Side-chain swaps in a minibinder against Smoothelin-like protein 1

The target is Smoothelin-like protein 1: MSPCVCVPHGRSAILEKFGGAATGPAPHLKRAGGTATVKAMLLEWCRARTRGYQHVDVQNFSGSWGSGLAFCALLHSFFPDAFEYGSLEPGARRHNFALAFATAEERVGCAPLLEVEDMVRLPVPDAKCVYTYLQELYRCLVAKGLVKTKKR

The starting minibinder is: MSDAEFARAVRADHFGNSLDLAEENYRRFVAAYRAGDPEWRRYRRKMLNYPDVIGTLIEIAKRDAQ

This is the structural model for those sequences.
């Protein structure tokens, strides 16, 4: 794609016109606890799905994901036949990231938004990047019917 | 919040975050491309990892160029 096309600098204007909270009374009314509440709820969802997995204690969207095992545990909780969790080592970060991201893409079509080399290079993952990836994974799991979305 | 409301809220928040990250990589792509820095290929790839928002970015760019 040619870089000569001007991309707008006003992200808020883009979202207002075409994205989630842009127009209508519902987006404005939901702002009073929406995004921060959703982020906290997704974190708790990750924590619940990975409860009991060795070496995993999800507390944030940054350092808790640094070994790659939290991603592996989350994927293994949905696909226990995809790989053997008990043989994974916290220090094998490159292997753990690669395994988890490949499993997510193969099993539910989750776009590989996080690159293994970026994750390995940084001792502490970027929270916005991790959060956005987990939102994508969650979306893919919902689309495959693997996450309950009925009321209650 | 019901499970259905949560799934819908996650999708809406995901769109905004994806747009932020895609736009950041677009800016880096343009800067690197202009400088002759081969890293522009990596930034372009990272921007394209967000296919749900690429159409929105292009559409707004076309309109804002008028």
């Amino acid at each position: 794609m040619s870089p000569c096309v001007c991309v707008p600098h006003g992200r808020s204007a883009i979202l207002e016109k075409f994205g989630g909270a842009a127009t209508g009374p519902a987006p404005h009314l939901k702002r009073a606890g929406g995004t921060a509440t959703v982020k906290a709820m997704l974190l708790e969802w990750c924590r619940a799905r990975t409860r009991g997995y060795q070496h995993v204690d999800v507390q944030n969207f940054s350092g808790s994901w640094g070994s790659g095992l939290a991603f592996c545990a989350l994927l293994h909780s949905f696909f226990p036949d995809a790989f053997e969790y008990g043989s994974l080592e916290p220090g094998a970060r490159r292997h753990n990231f690669a395994l988890a991201f490949a499993t997510a893409e193969e099993r539910v079509g989750c776009a590989p938004l996080l690159e293994v080399e970026d994750m390995v290079r940084l001792p502490v993952p970027d929270a916005k990047c991790v959060y956005t990836y987990l939102q994508e994974l969650y979306r893919c799991l919902v689309a495959k019917g693997l996450v309950k979305t009925k009321k209650r | 919040m019901s499970d259905a409301e949560f799934a819908r809220a996650v999708r809406a928040d995901h769109f905004g975050n994806s747009l932020d990250l895609a736009e950041e990589n677009y800016r880096r792509f343009v800067a690197a491309y202009r400088a002759g820095d081969p890293e522009w290929r990596r930034y372009r790839r990272k921007m394209l990892n967000y296919p749900d928002v690429i159409g929105t970015l292009i559409e707004i760019a076309k309109r804002d160029a008028q």

All structures here are predicted, and every binding outcome is computed from their interfaces rather than measured.

Once G16E, R44K and N49R are made, the predicted interaction with the target is strengthened. In the binder's second helix, N49 only grazes target P112, L113 and E115. The longer arginine lies against all three, hydrogen-bonds to the P112 backbone and forms a salt bridge with E115. Positions 16 and 44 have no stable contact before or after, so R49 is the likeliest contributor, though the swaps come together and the pose shifts. This variant becomes the running best.

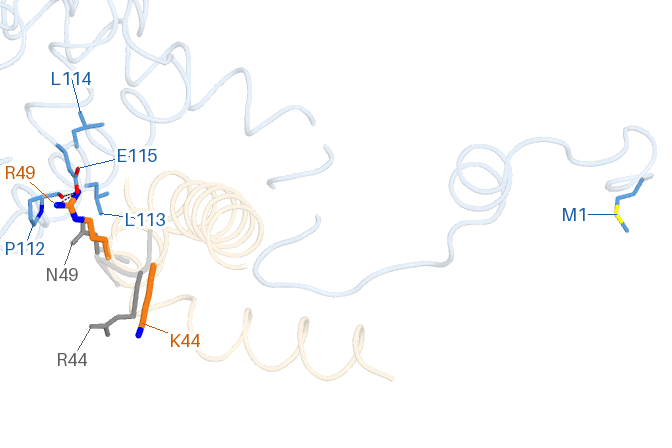
N49R and R44K with target P112, L113 and E115, showing old side chains in gray, new ones in orange and target residues in blue. Only one of the repeated predictions is pictured each time, with dashes for its possible hydrogen bonds; only those that persist from model to model count as bonds in the text.

The R11H, D13N, L21F variant loses much of its predicted affinity and cannot be reliably placed on the target. In the running best, these first-helix residues all make contact: R11 with target R139, D13 through hydrogen bonds to target Y131 and Q135, and L21 with target K128, C129 and T132. A rigid ring may fit poorly at 21, but the three effects cannot be separated.

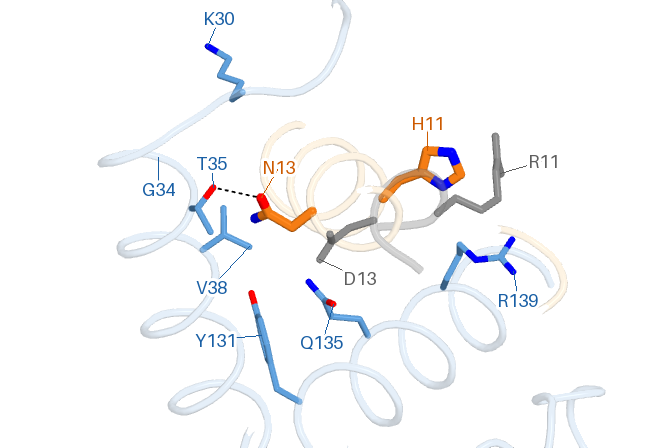
D13N and R11H with target Y131, Q135 and R139.

Provided D3S, E16L, L21M and K46R are present, the binder's hold is expected to loosen. M21 keeps leucine's neighbors, and R46 keeps lysine's salt bridge to target D118. Position 3 trades target K150 for T149, while L16 picks up target P25 and R31. These contacts do not explain the loss.

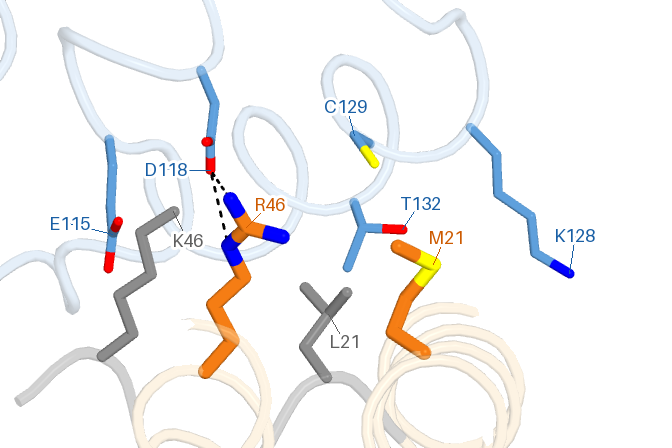
L21M and K46R with target D118, K128, C129 and T132.

Consider A4E, R11N and R42K, which together improve predicted binding. Position 4, previously without a stable partner, makes a backbone-to-backbone hydrogen bond with target T149 and rests against K150, whose charge suits glutamate. N11 adds a hydrogen bond to the existing contact with target R139, which binder H14 now also engages. In the second helix, K42 gives up arginine's salt bridge to target D118, escapes the like charge of target R121 and bonds to the backbone of target M1. No swap can take sole credit, and all three enter the running best.

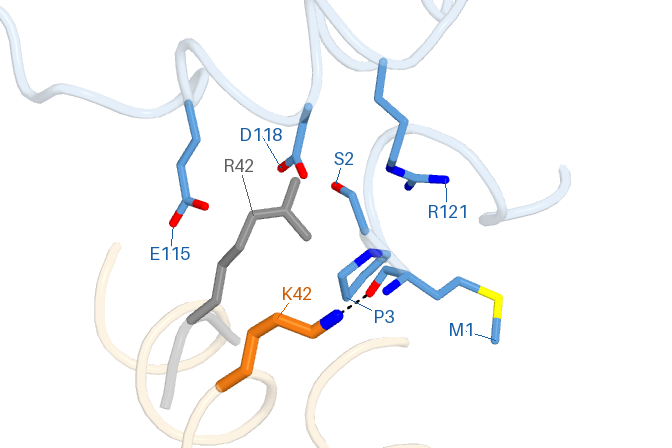
R42K with target M1, D118 and R121.

Variant E4A, D13V, R28E, K42R, modelled against the target, shows essentially no change in affinity and is not kept. A4 retains the backbone bond to target T149, which needs no particular side chain. V13 exchanges aspartate's hydrogen bonds for packing against target V38 and Y131, suggesting that nonpolar contact can substitute here. In the shifted pose, R42 returns to target D118 and R121, and E28 has no lasting partner.

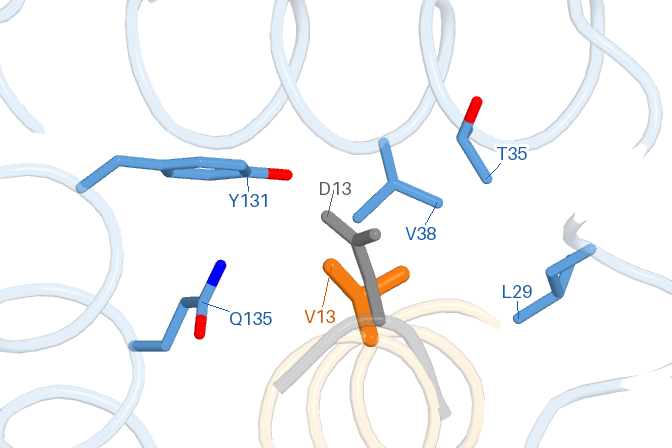
D13V with target V38, Y131 and Q135.

Once N17D, D20E, E23L and D64E are made, the computed interaction is about that of the running best, which stays in place. D17 keeps asparagine's hydrogen bond to target Q135 and adds salt bridges to target R11 and K128. E20 still pairs with that lysine and L23 still touches target I14, but E64 loses the salt bridge to target K17. Gains and losses may cancel.

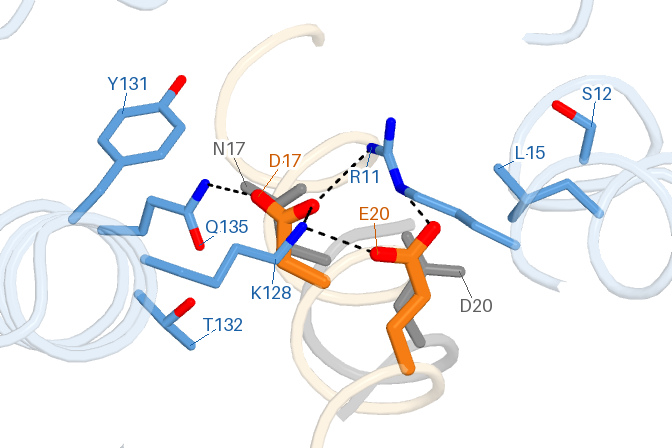
N17D and D20E with target R11, K128 and Q135.

The N17D, R28Y, R49S, I60V variant suffers a large loss of predicted affinity, and no credible complex emerges. N17D has just been tolerated in other company and R28 is peripheral, so suspicion falls on the second helix. Serine cannot reproduce the salt bridge from R49 to target E115, and valine offers less than I60 to target I14 and F18.

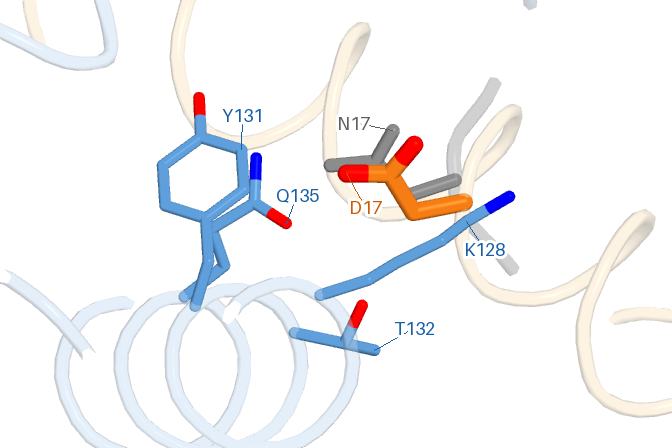
N17D with target K128, T132 and Q135.

With E4Y, D13G and D64W present, the modelled hold loosens sharply, leaving the binder's placement uncertain. The swaps remove acidic side chains that meet target K150, Y131 and Q135, and K17, respectively. Unlike valine, glycine at 13 offers no packing in exchange and may weaken the helix, though either new aromatic could also be responsible.

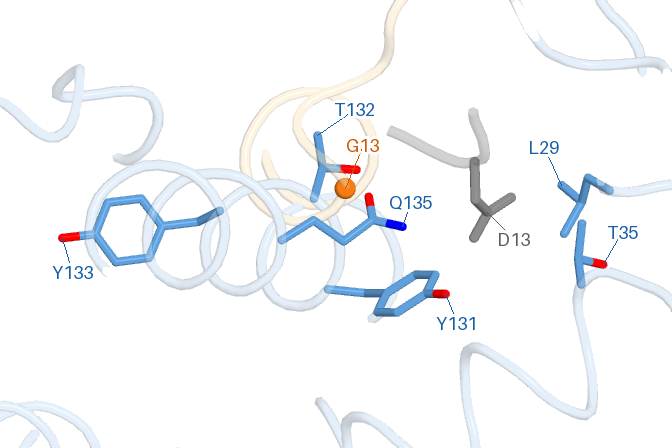
D13G, laid onto the earlier design's pose, with target L29, Y131 and Q135.

Consider A9M, N11K and H14D, which greatly worsen predicted binding and yield no dependable pose. Binder H14 hydrogen-bonds to target E136 and R139 in the running best. Aspartate there would face the negative E136, while lysine at 11 would face the positive R139. Repulsion is plausible at both sites, as is crowding where the small binder A9 meets target V38.

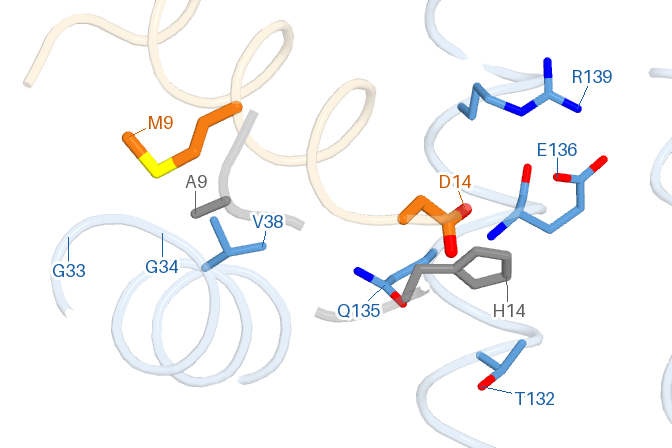
H14D and A9M with target V38, E136 and R139.

Variant V10A, N17S, R27Y shows a steep fall in computed affinity, with no convincing fit to the target. R27 has no regular partner, but V10 sits against target Q135 and Y138, and N17 touches target K128 and T132 while bonding to Q135. Shortening both probably leaves this face of the first helix underpacked.

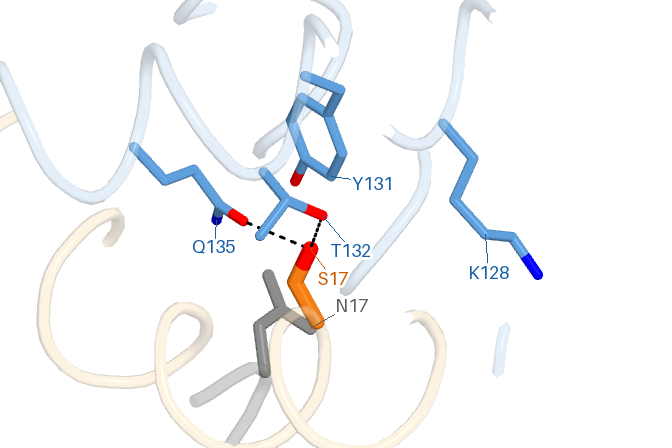
N17S with target K128, T132 and Q135.

Once E4A, E24L and R28L are made, the predicted interaction is roughly preserved, and the running best stands. The leucines turn glancing contacts into packing near the target's N terminus, L24 on C4, V5 and V7, and L28 on P3. Meanwhile A4 only brushes target T149. The added nonpolar contact either matters little or is offset.

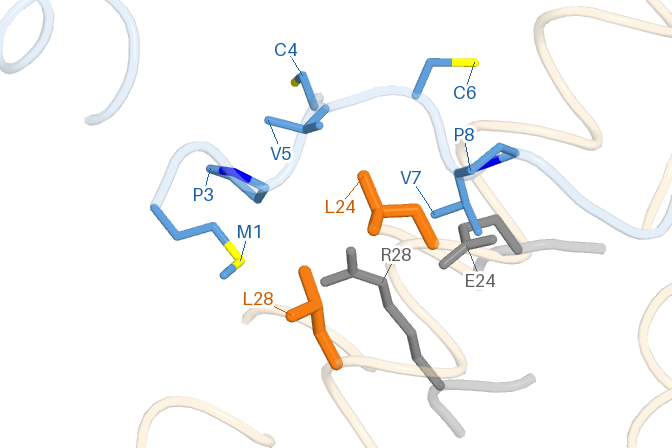
E24L and R28L with target P3, C4, V5 and V7.

The A7Y, R28K, I60L variant keeps about the same predicted affinity and is not carried forward. Where A7 touches only target T149, tyrosine also reaches Y138 and V142. However, the pose moves, L60 keeps target I14 but loses F18, and binder D64 parts from target K17. K28 makes no persistent contact. Any benefit from the ring may be masked by these losses.

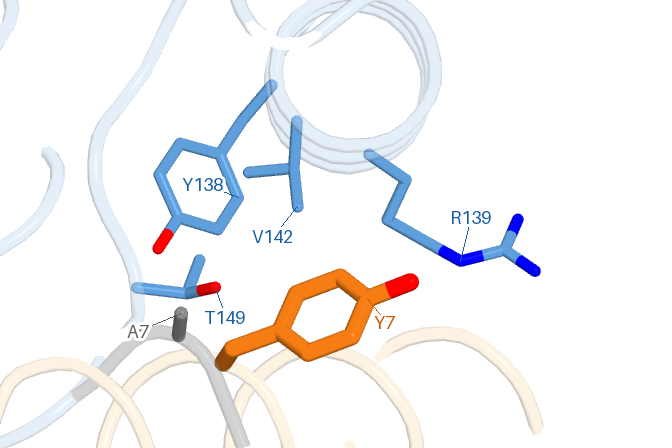
A7Y with target Y138, V142 and T149.

Provided A7Y, G55E, T56Q and A61R are present, the binder's hold is predicted to tighten, and this becomes the running best. Y7 again spreads across target Y138, V142 and T149, a surface that suits an aromatic ring. Previously unengaged second-helix positions join in: E55 meets target F18, Q56 meets target R139, and R61 skims target A22. Replacing glycine may also steady that helix. As the pose adjusts, binder E16 pairs with target R11, while binder N11 and H14 lose their hydrogen bonds to target R139. Since the earlier variant with A7Y shows no gain, credit belongs to the combination.

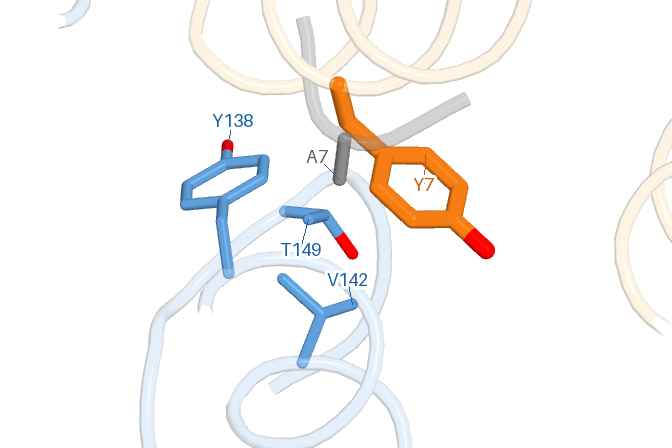
A7Y beside target Y138, V142 and T149.

Consider E4F, F6M and V10T, which severely weaken computed binding and leave no trustworthy pose. Binder F6 and V10 together cover a largely hydrophobic target patch that includes V38, M41, L42 and Y138. Removing the ring and introducing a hydroxyl probably spoils that fit, although losing the glutamate beside target K150 could contribute.

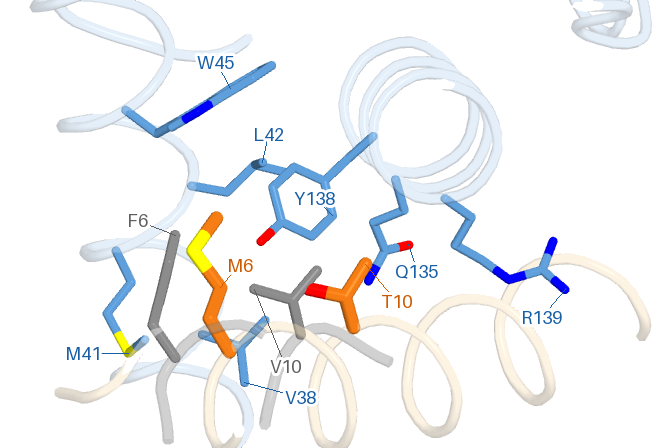
F6M and V10T with target V38, M41, L42 and Y138.

Variant F15Y, D20E, R34E comes out about level in predicted affinity and is set aside. Unlike phenylalanine, Y15 reaches target A22 and hydrogen-bonds to its backbone. E20 keeps the salt bridge to target K128 but not to target R11, which also loses binder E16 and L19. Position 34 stays unengaged. The new bond may simply balance what is lost.

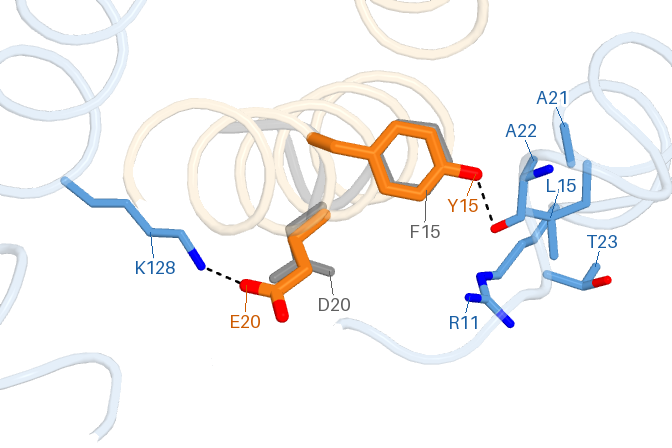
F15Y and D20E with target R11, A22 and K128.

Once A9P, H14K, Y33R and I54V are made, the modelled interaction is badly undermined, and the binder has no well-defined position. Proline at 9 probably distorts the first helix where it meets target V38. The other swaps alter the contacts of H14 with target Q135 and E136, Y33 with target M1, and I54 with target I14 and F18, so the blame may be shared.

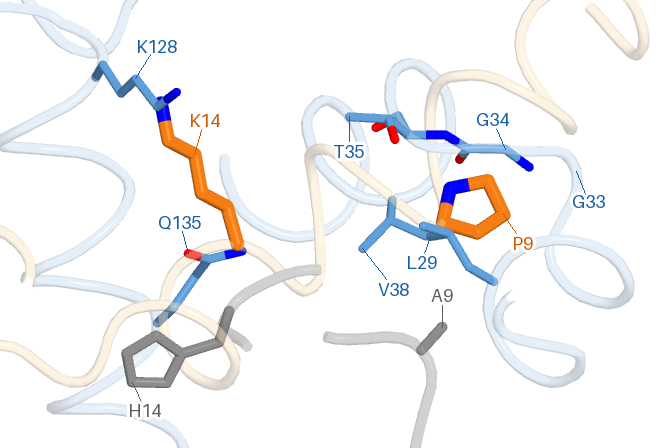
H14K and A9P, laid onto the earlier design's pose, with target V38, K128 and Q135.

The M1Q, R8S, K42Y variant loses a great deal of predicted affinity. Q1 gives up methionine's packing against target A32 and M41, and S8 gives up arginine's against target H28. Y42 makes a hydrogen bond to target D118 where lysine, in the current pose, makes a salt bridge. The binder shifts, and its A9 and V10 leave target V38. Lost packing appears to outweigh any relief from like charges near target K150 and R121.

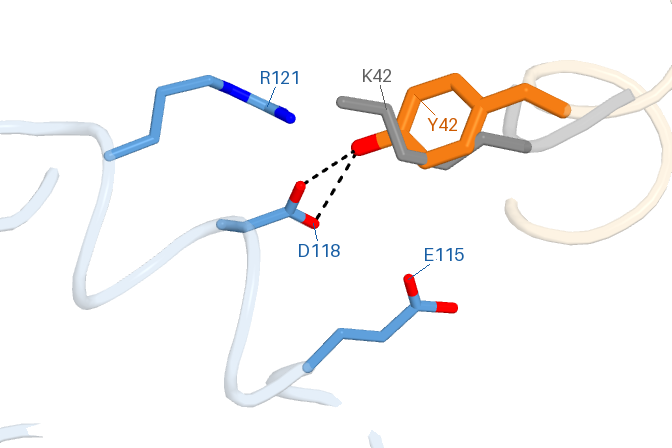
K42Y with target E115, D118 and R121.

With A12G, L21K, L48F and Y50D present, the hold is expected to loosen drastically, and no reliable arrangement is found. Lysine at 21 would put a positive charge beside target K128, and aspartate at 50 removes a ring from target L113. Glycine may soften the first helix, and F48 may crowd target H9, which leucine touches. Any of these could matter.

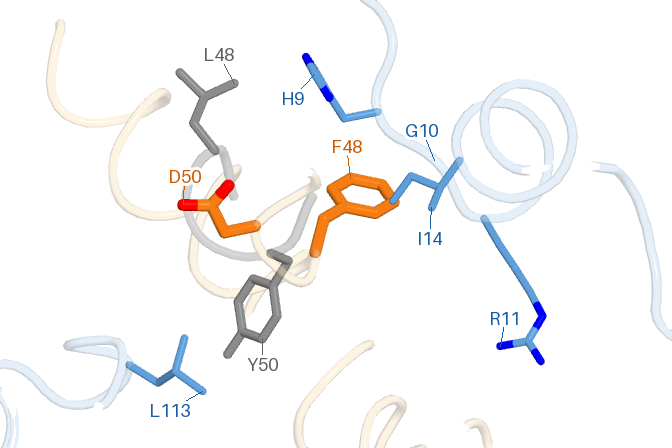
L48F and Y50D, laid onto the earlier design's pose, with target H9 and L113.

The overall best design, predicted to bind far better than the start, carries A4E, A7Y, R11N, G16E, R42K, R44K, N49R, G55E, T56Q and A61R: MSDEEFYRAVNADHFENSLDLAEENYRRFVAAYRAGDPEWRKYKRKMLRYPDVIEQLIEIRKRDAQ

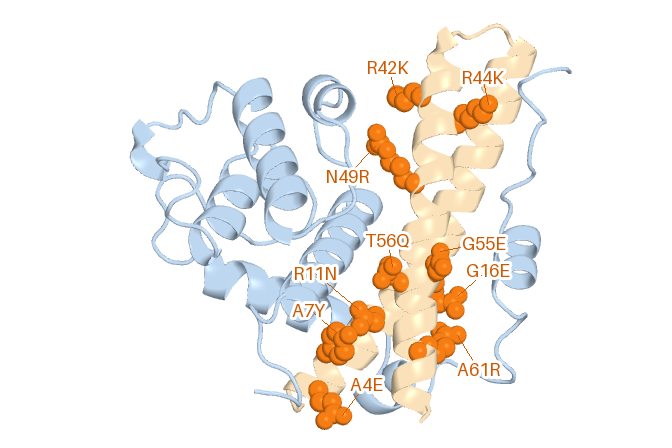
The whole final complex, with the target pale blue, the binder pale orange and side chains that differ from the start as orange spheres.

The predictions favor a first helix that covers target V38, M41, L42, Y138 and V142 with nonpolar and aromatic side chains, here binder M1, F6, Y7, a small A9 and V10. Further along, they favor hydrogen-bonding residues at 14 and 17 for target E136 and Q135, acids at 16 and 20 for target R11 and K128, and leucine at 21. Position 13 accepts aspartate or valine in the combinations tried.

On the second helix, they favor positive side chains at 42, 45, 46 and 49 facing target E115 and D118, tyrosine at 50 against target L113, hydrophobic residues at 54 and 58 against target F18, and glutamine at 56 beside target R139. Because every variant combines swaps, these individual preferences remain inferences. The apparent things to avoid are new glycines or prolines in the first helix, shrinking well-packed side chains, and placing new like charges opposite target K128, E136 or R139.